User: A lysine sits among the hydrophobic side chains of this site on the lytic replication protein from Enterobacteriaceae, and a 63-residue minibinder is modelled against it.

The target is MSILNSVSVTFNTSEYKNNTEYHKKIKGHQLSFFARHSGLISPSHSAIIAEFANLAGATDEYMIRRSYADMSEITGRSISTVRRAFAEATKCGMLVKQHQVANNNAQVCNVYRFTTQFLHFIHVAMEIGGKQGIKFANATKLVKQLISKVRYFFETGNPLFKLNKSPMFKMNSQ

The starting binder is MKEVTQEKLAYFYVDLTLEVLLYMKENGYSKKQRRATLEHGKRITIKDGGNPDVLKPLEKYVQ

Predicted structure:
């Protein structure tokens, strides 16, 4: 059976449910940088999620339990703004809310996890670019372009690149 | 995204590799560095079960 006909592999979440595959490959500061500069959410919200990423990146699952009040204290933003930042990050596919729990004082705590798809994107981008000395902290435009293609791929299941869209003439004239 | 084929995934890696190569060309990275990036893109594609030949059109960016 030829490789072209061998598999219609669905990118399904069960193959990537275990975020621990990215443990030791994606550090918290890298996760925080990609979250902050992705262009997927508003700049004010991205600052909040970047701080969450620093915390979550210390865990094997890229997942932590935090109340919105805790994040409000950490970030200096209102509870309403924090809640909206997490809602936006969830809507765009960066995060997923696992559950809410009450602690012993009946406070509501949220468990948010970075999606395996977002972690996989970061890993692939780091493998392609980082080994040749690209400092992503100095390449925020590149990060935005990479994330834009990831977002399109997550939302549609389709890549943007088509084989015939590359302009050959621009490369010759320059 | 629950019906992503390996072919679509391979072209997605073309998207990512292309963006990195364009950045590298605009920022004065050497031909050798750009070649190494393309070869890494192929390696990742192979690792995830895709056909690395889909990256062949990117050869023009490492010449």
């Amino acid at each position: 059976m030829s490789i072209l006909n061998s598999v219609s592999v669905t990118f399904n979440t069960s193959e990537y449910k275990n975020n621990t595959e990215y443990h030791k490959k994606i550090k918290g500061h890298q996760l925080s940088f990609f979250a902050r500069h992705s262009g997927l959410i508003s700049p004010s919200h991205s600052a909040i999620i970047a701080e969450f990423a620093n915390l979550a990146g210390a865990t094997d699952e890229y997942m932590i339990r935090r109340s919105y009040a805790d994040m409000s204290e950490i970030t200096g933003r209102s509870i309403s703004t924090v809640r909206r930042a997490f809602a936006e990050a969830t809507k765009c596919g960066m995060l997923v809310k696992q559950h809410q729990v009450a602690n012993n004082n009946a406070q509501v705590c949220n468990v948010y996890r970075f999606t395996t798809q977002f972690l996989h994107f970061i890993h692939v981008a780091m493998e392609i670019g980082g080994k040749q000395g690209i400092k992503f902290a100095n390449a925020t435009k590149l990060v935005k372009q990479l994330i834009s293609k990831v977002r399109y791929f997550f939302e549609t299941g389709n890549p943007l690149f088509k084989l015939n869209k590359s302009p050959m003439f621009k490369m010759n004239s320059q | 995204m629950k019906e992503v084929t390996q072919e679509k995934l391979a072209y997605f890696y073309v998207d990512l590799t292309l963006e990195v190569l364009l950045y590298m060309k605009e920022n004065g990275y050497s031909k050798k560095q750009r070649r190494a990036t393309l070869e890494h893109g192929k390696r990742i594609t192979i690792k995830d079960g895709g056909n690395p030949d889909v990256l062949k059109p990117l050869e023009k960016y490492v010449q």

How do they meet?

Reply: That lysine, target K149, forms salt bridges with D15 and E19 on the binder's first helix, while the second helix lies near target V124, I128 and K131. All the structures and effects I describe come from computational prediction, and real binding may differ.

User: What verdict would you give the binder substitution L9V?

Reply: Neutral; predicted binding is flat. L9, in the first helix, rests against target F153, which the shorter valine only grazes. Binder H40 also gains a hydrogen bond to the backbone of target E127. The position seems to tolerate a smaller hydrophobic residue, but the starting design remains the parent sequence.

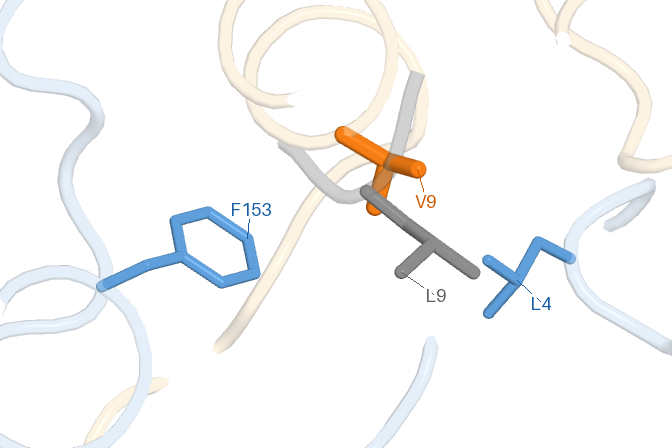
L9V beside target L4 and F153, with the old side chain gray, the new one orange and target residues blue. In every panel, a dashed line is a polar contact in that particular model; the discussion ignores those that don't recur across predictions.

User: Tag K2I+V14A+Y23F+K60E as better, worse or a tie.

Reply: Worse, by prediction, and the variant has no reliable pose. In the parent sequence, V14 touches target F161, and Y23 lies against target I134, A139 and L142, while K2 and K60 make little contact. Alanine may leave F161 less covered, but the four substitutions cannot be separated. None is kept.

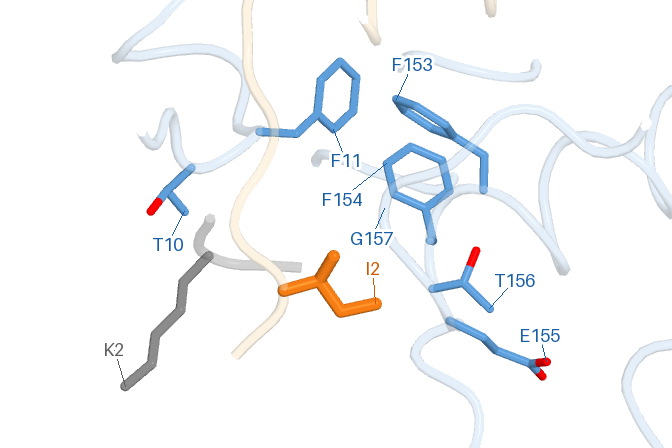
K2I near target T10, F11, F153 and F154.

User: Is L9F+Y11F+L18I+H40D a gain-of-affinity combination?

Reply: No, predicted affinity falls sharply, and the binder cannot be placed with confidence. Originally L9 meets target F153, Y11 meets target P159, and H40 in the second helix meets target K131; L18 has no stable partner. Crowding at position 9, or an aspartate repelled by target E127, could contribute, though neither is tested alone.

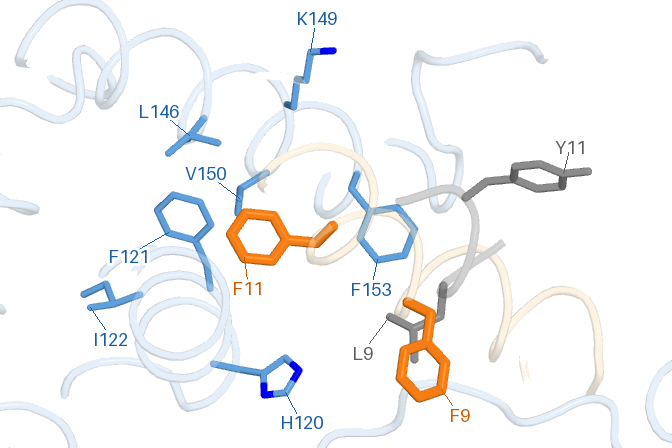
Y11F and L9F laid onto the parent sequence's pose, near target H120, F121, V150 and F153.

User: Does Y13N represent an improvement in binding?

Reply: No; predicted binding is about the same. Asparagine preserves the tyrosine's hydrogen bond to target H120 but gives up its packing on target V124. The pose shifts: binder L9 reaches H120, binder H40 bonds to the target E127 backbone, and binder T37 leaves target I128. These changes may offset one another. The parent sequence keeps Y13.

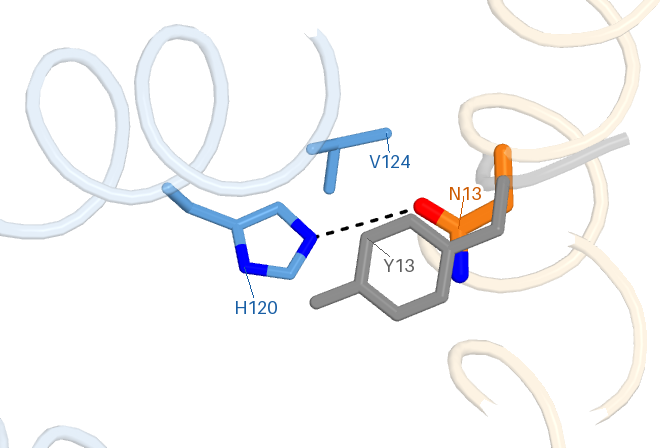
Y13N with target H120 and V124.

User: Does L16I+H40N bring about stronger binding than the parent sequence?

Reply: No, modelled binding is far weaker, with no dependable pose. L16 normally sits against target V124 and L146. Isoleucine branches closer to the backbone and may fit there poorly, while asparagine lacks the ring that H40 lays against target K131. Either could be responsible.

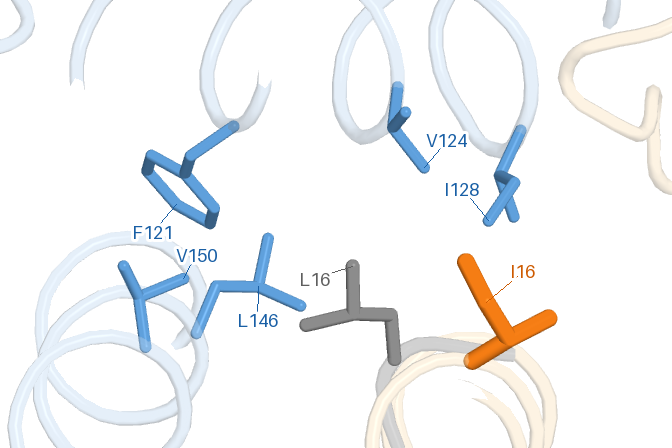
L16I laid onto the parent sequence's pose, among target F121, V124, I128, L146 and V150.

User: Say what D15F does to the interaction.

Reply: It is predicted to loosen it greatly, leaving the pose uncertain. Besides its salt bridge to target K149, D15 accepts hydrogen bonds from the backbone of target L160 and F161. Phenylalanine can do neither job. Since this substitution comes alone, it suggests that the polar anchoring matters, although the ring's bulk may also hurt.

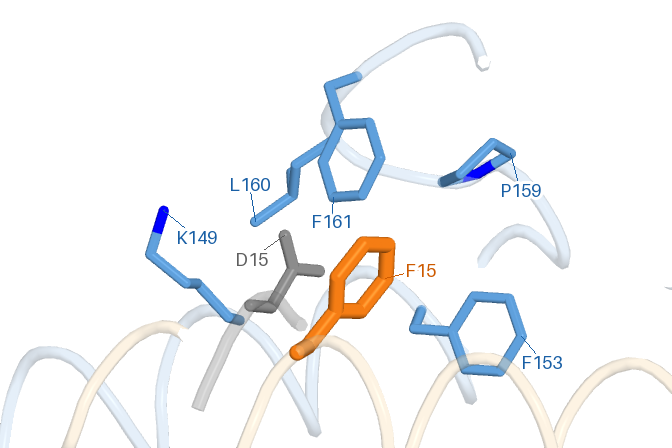
D15F with target K149, F153, P159, L160 and F161.

User: What is your verdict on L16F?

Reply: Unfavourable; predicted binding goes down, and no convincing pose emerges. The space that leucine occupies between target V124 and L146 is hydrophobic, but so is phenylalanine. The likely problem is therefore shape, with a broad, rigid ring fitting less well.

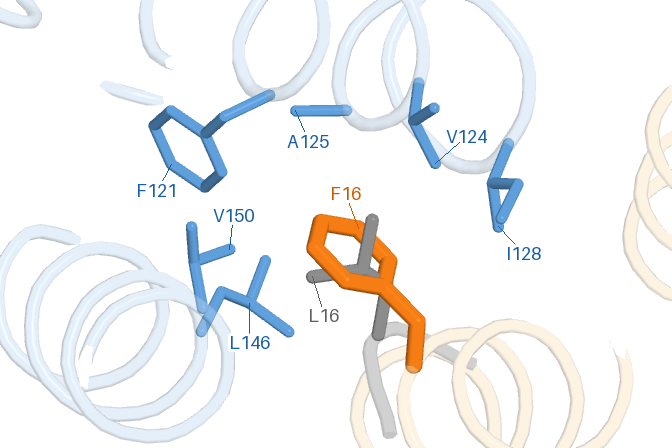
L16F among target F121, V124, A125, I128, L146 and V150.

User: Is D15L+T37W better, worse or a tie?

Reply: Much worse in the prediction, with no trustworthy placement. Leucine is closer to aspartate in size than phenylalanine is, yet it also cannot pair with target K149 or bond to the nearby backbone. That fits a need for polarity at position 15, though tryptophan could also crowd target I128, which binder T37 touches.

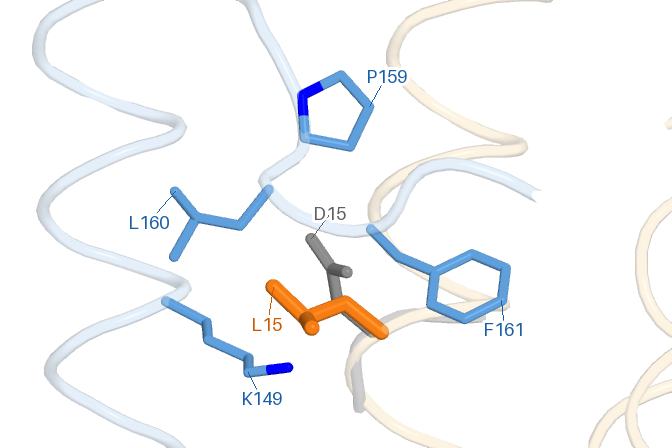
D15L laid onto the parent sequence's pose, beside target K149, P159, L160 and F161.

User: Does M24L+N51Q gain affinity?

Reply: Yes, predicted affinity improves, and this becomes the parent sequence. M24, late in the first helix, touches target Q132 and I134; leucine keeps only Q132. Binder Y29 moves from I134 to Q132, and binder L16 gains target A125 and I128 as T37 loses I128. Loop residue 51 goes from brushing target L4 to no lasting contact. Repacking around position 24 may explain the gain, but neither substitution is isolated.

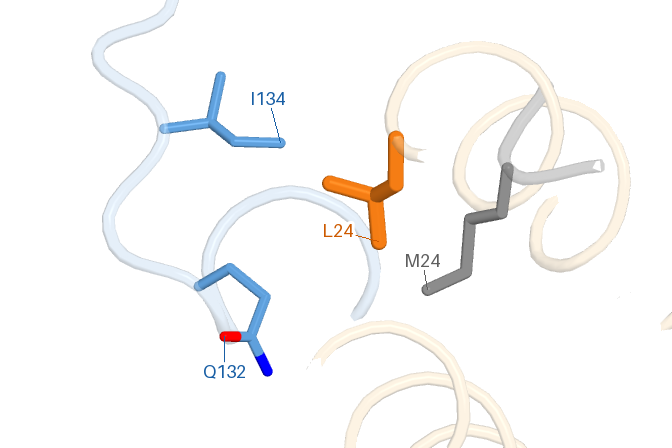
M24L with target Q132 and I134.

User: Is L16Y+I44L an improvement?

Reply: No, a large predicted regression, without a reliable pose. L16 now lies against target V124, A125, I128 and L146, and I44 covers V124 and I128 from the second helix. Tyrosine brings a bulky ring and a hydroxyl into this greasy patch, which plausibly echoes L16F, though I44L may share the blame.

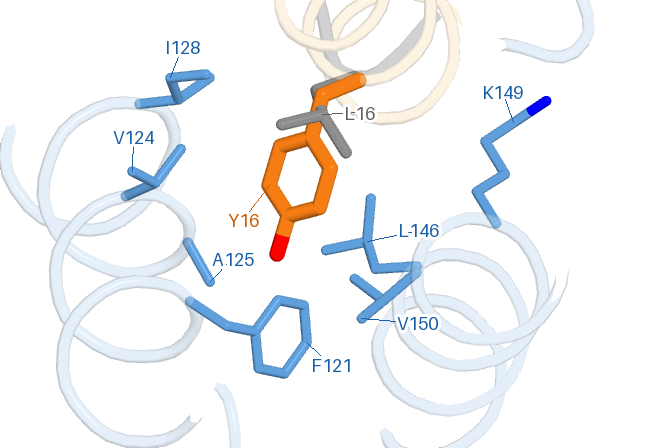
L16Y among target F121, V124, A125, I128, L146 and K149.

User: Does E3P+Y23F+A36E+Q51N bind more strongly than the parent sequence?

Reply: Yes, stronger binding is predicted, and the variant is carried forward. A36, in the second helix, hardly reaches the target, whereas glutamate hydrogen-bonds to target Q132. F23 retains the tyrosine's packing on target I134, A139 and L142, so the hydroxyl looks dispensable, and Y23F alone may not account for its earlier combination's loss.

Near the N-terminus, proline trades E3's contact with target S8 for a light touch on target T10. Position 51 returns to asparagine, still without a steady partner, and binder L16 loses target I128. The new hydrogen bond is an attractive explanation, but the credit belongs to the set.

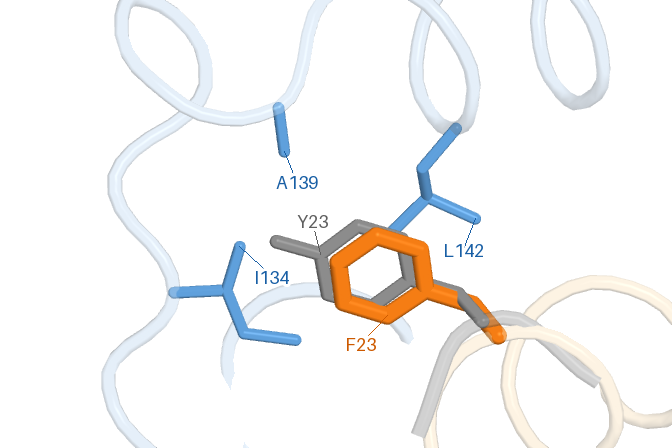
Y23F with target I134, A139 and L142.

User: What does P3L+T17F+E26D+H40W do to the interaction?

Reply: It loosens it severely in the model, and the pose is unresolved. H40 in the parent sequence hydrogen-bonds to target E127 and rests on target K131, an arrangement tryptophan may be too large to keep. T17 only skims target I128, so phenylalanine could crowd it. P3 and E26 contribute little contact. The cause remains open.

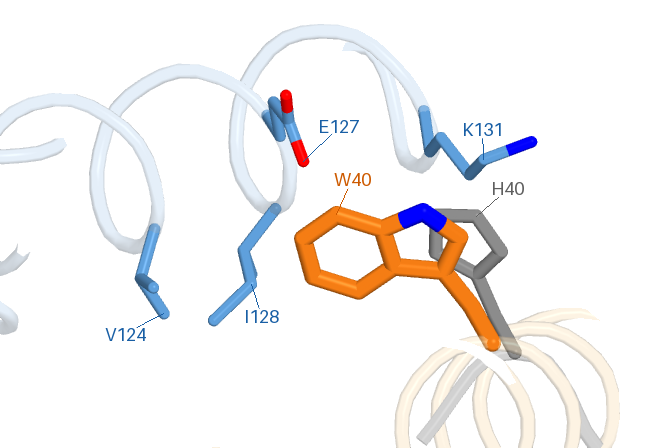
H40W with target V124, E127, I128 and K131.

User: What verdict does L55F get?

Reply: Favourable; predicted binding goes up, making this the new parent sequence. Position 55 is in the third helix, and neither residue makes steady contact with the target. Binder E19 gains packing on target L146. The larger ring might adjust how the binder's helices sit together, but the contacts do not really explain the gain.

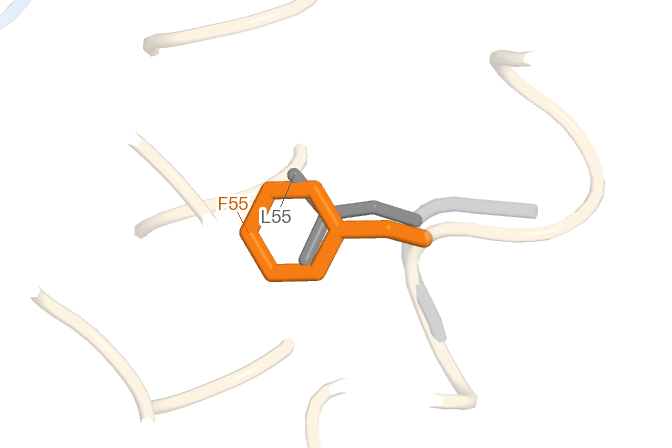
L55F, with no target residue close enough to be drawn.

User: How would you tag L9Q+F12Y?

Reply: Far worse, according to the prediction, with no settled pose. Binder L9 now contacts target F11, F121 and F153, and binder F12 contacts target F121, V150 and F153. Both substitutions put polar groups into this largely aromatic cluster, where shedding water is probably costly. Their separate effects are unknown.

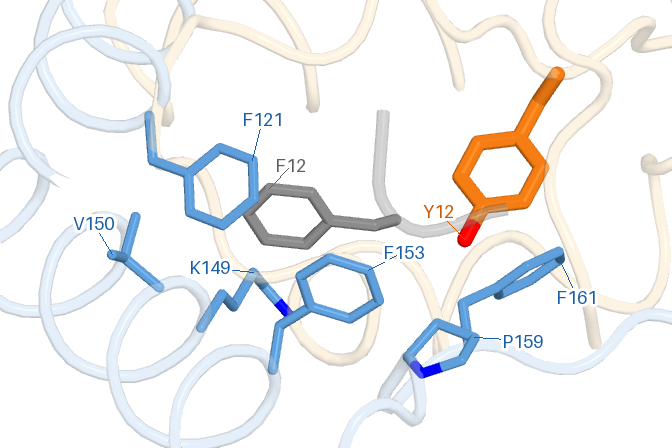
F12Y laid onto the parent sequence's pose, near target F121, K149, V150 and F153.

User: Is E36L+G49S a gain in affinity?

Reply: No, it greatly reduces predicted affinity, and the binder's placement becomes doubtful. Leucine cannot make E36's hydrogen bond to target Q132. However, earlier designs hold a pose with alanine there, so the lost bond may not be the whole story. G49 only brushes target N12, but its loop may need glycine's flexibility.

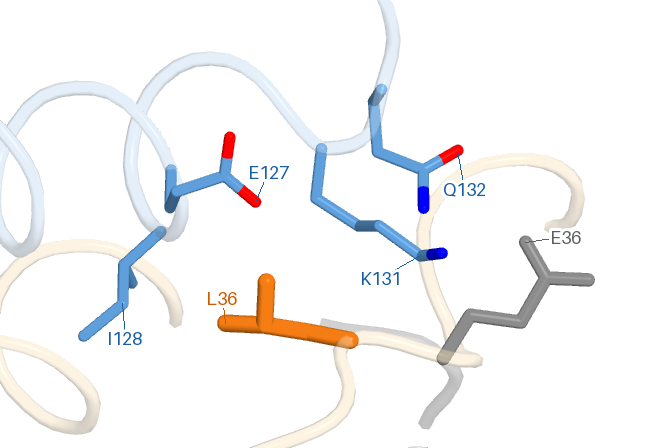
E36L laid onto the parent sequence's pose, beside target E127, I128, K131 and Q132.

User: Does L16Y+T17Y improve binding?

Reply: No, it is a large regression in the model. Where L16 touches target L146 and K149, Y16 meets F121, V124, L146 and V150, and Y17 presses against target I128, which threonine only skims. The pose shifts, and binder L24 gains target I134, but binder M1 and L9 lose target F121, and binder K8 loses target P159. The rings seem to win local contact at the expense of the N-terminal end.

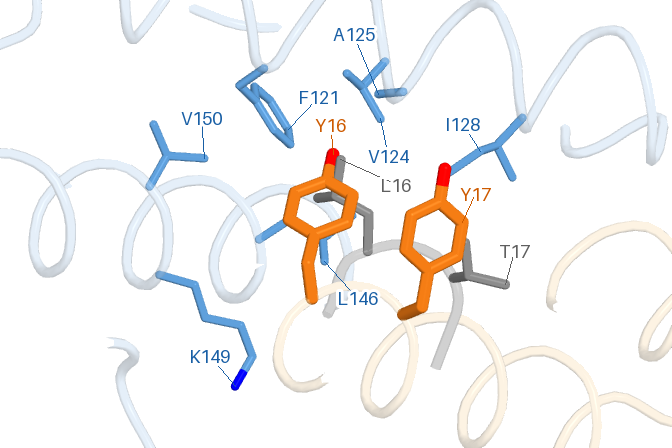
L16Y and T17Y among target F121, V124, I128, L146 and V150.

User: Which design comes out best, and what does this target want?

Reply: The best carries E3P+Y23F+M24L+A36E+L55F. It is predicted to bind far better than the start, with a confidently modelled interface.

Its sequence is MKPVTQEKLAYFYVDLTLEVLLFLKENGYSKKQRRETLEHGKRITIKDGGNPDVFKPLEKYVQ

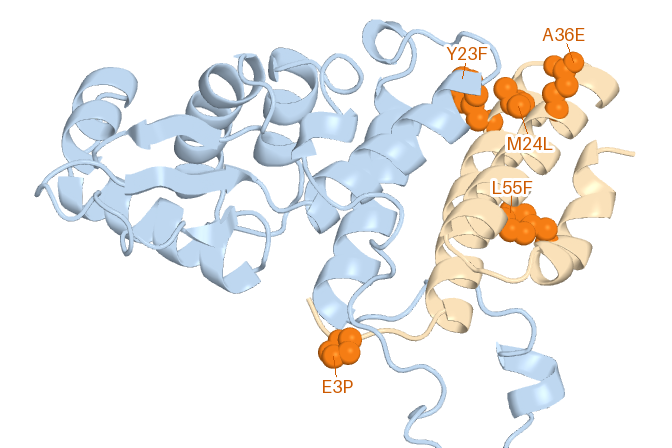
The final complex, with the target pale blue, the binder pale orange and side chains that differ from the start as orange spheres.

The predictions favor a first helix that carries most of the interface. Binder L9 and F12 supply hydrophobic side chains for target F121 and F153, L16 fits against target L146, and F23 covers target I134, A139 and L142. Binder D15 bonds to the backbone of target L160 and F161, while E19 supplies the salt bridge to target K149. Position 13 accepts either tyrosine or asparagine as a partner for target H120.

On the second helix, the favored design pairs E36 with target Q132 and H40 with target E127, and lays I44 over target V124 and I128, although none of these is tested alone. Away from the interface, phenylalanine is preferred at binder position 55.

The predictions argue most directly against a hydrophobic replacement for D15 or an aromatic ring at position 16. Polar groups at positions 9 and 12, bulk at 17 and replacements for H40 also look risky, though that evidence comes only from combined substitutions.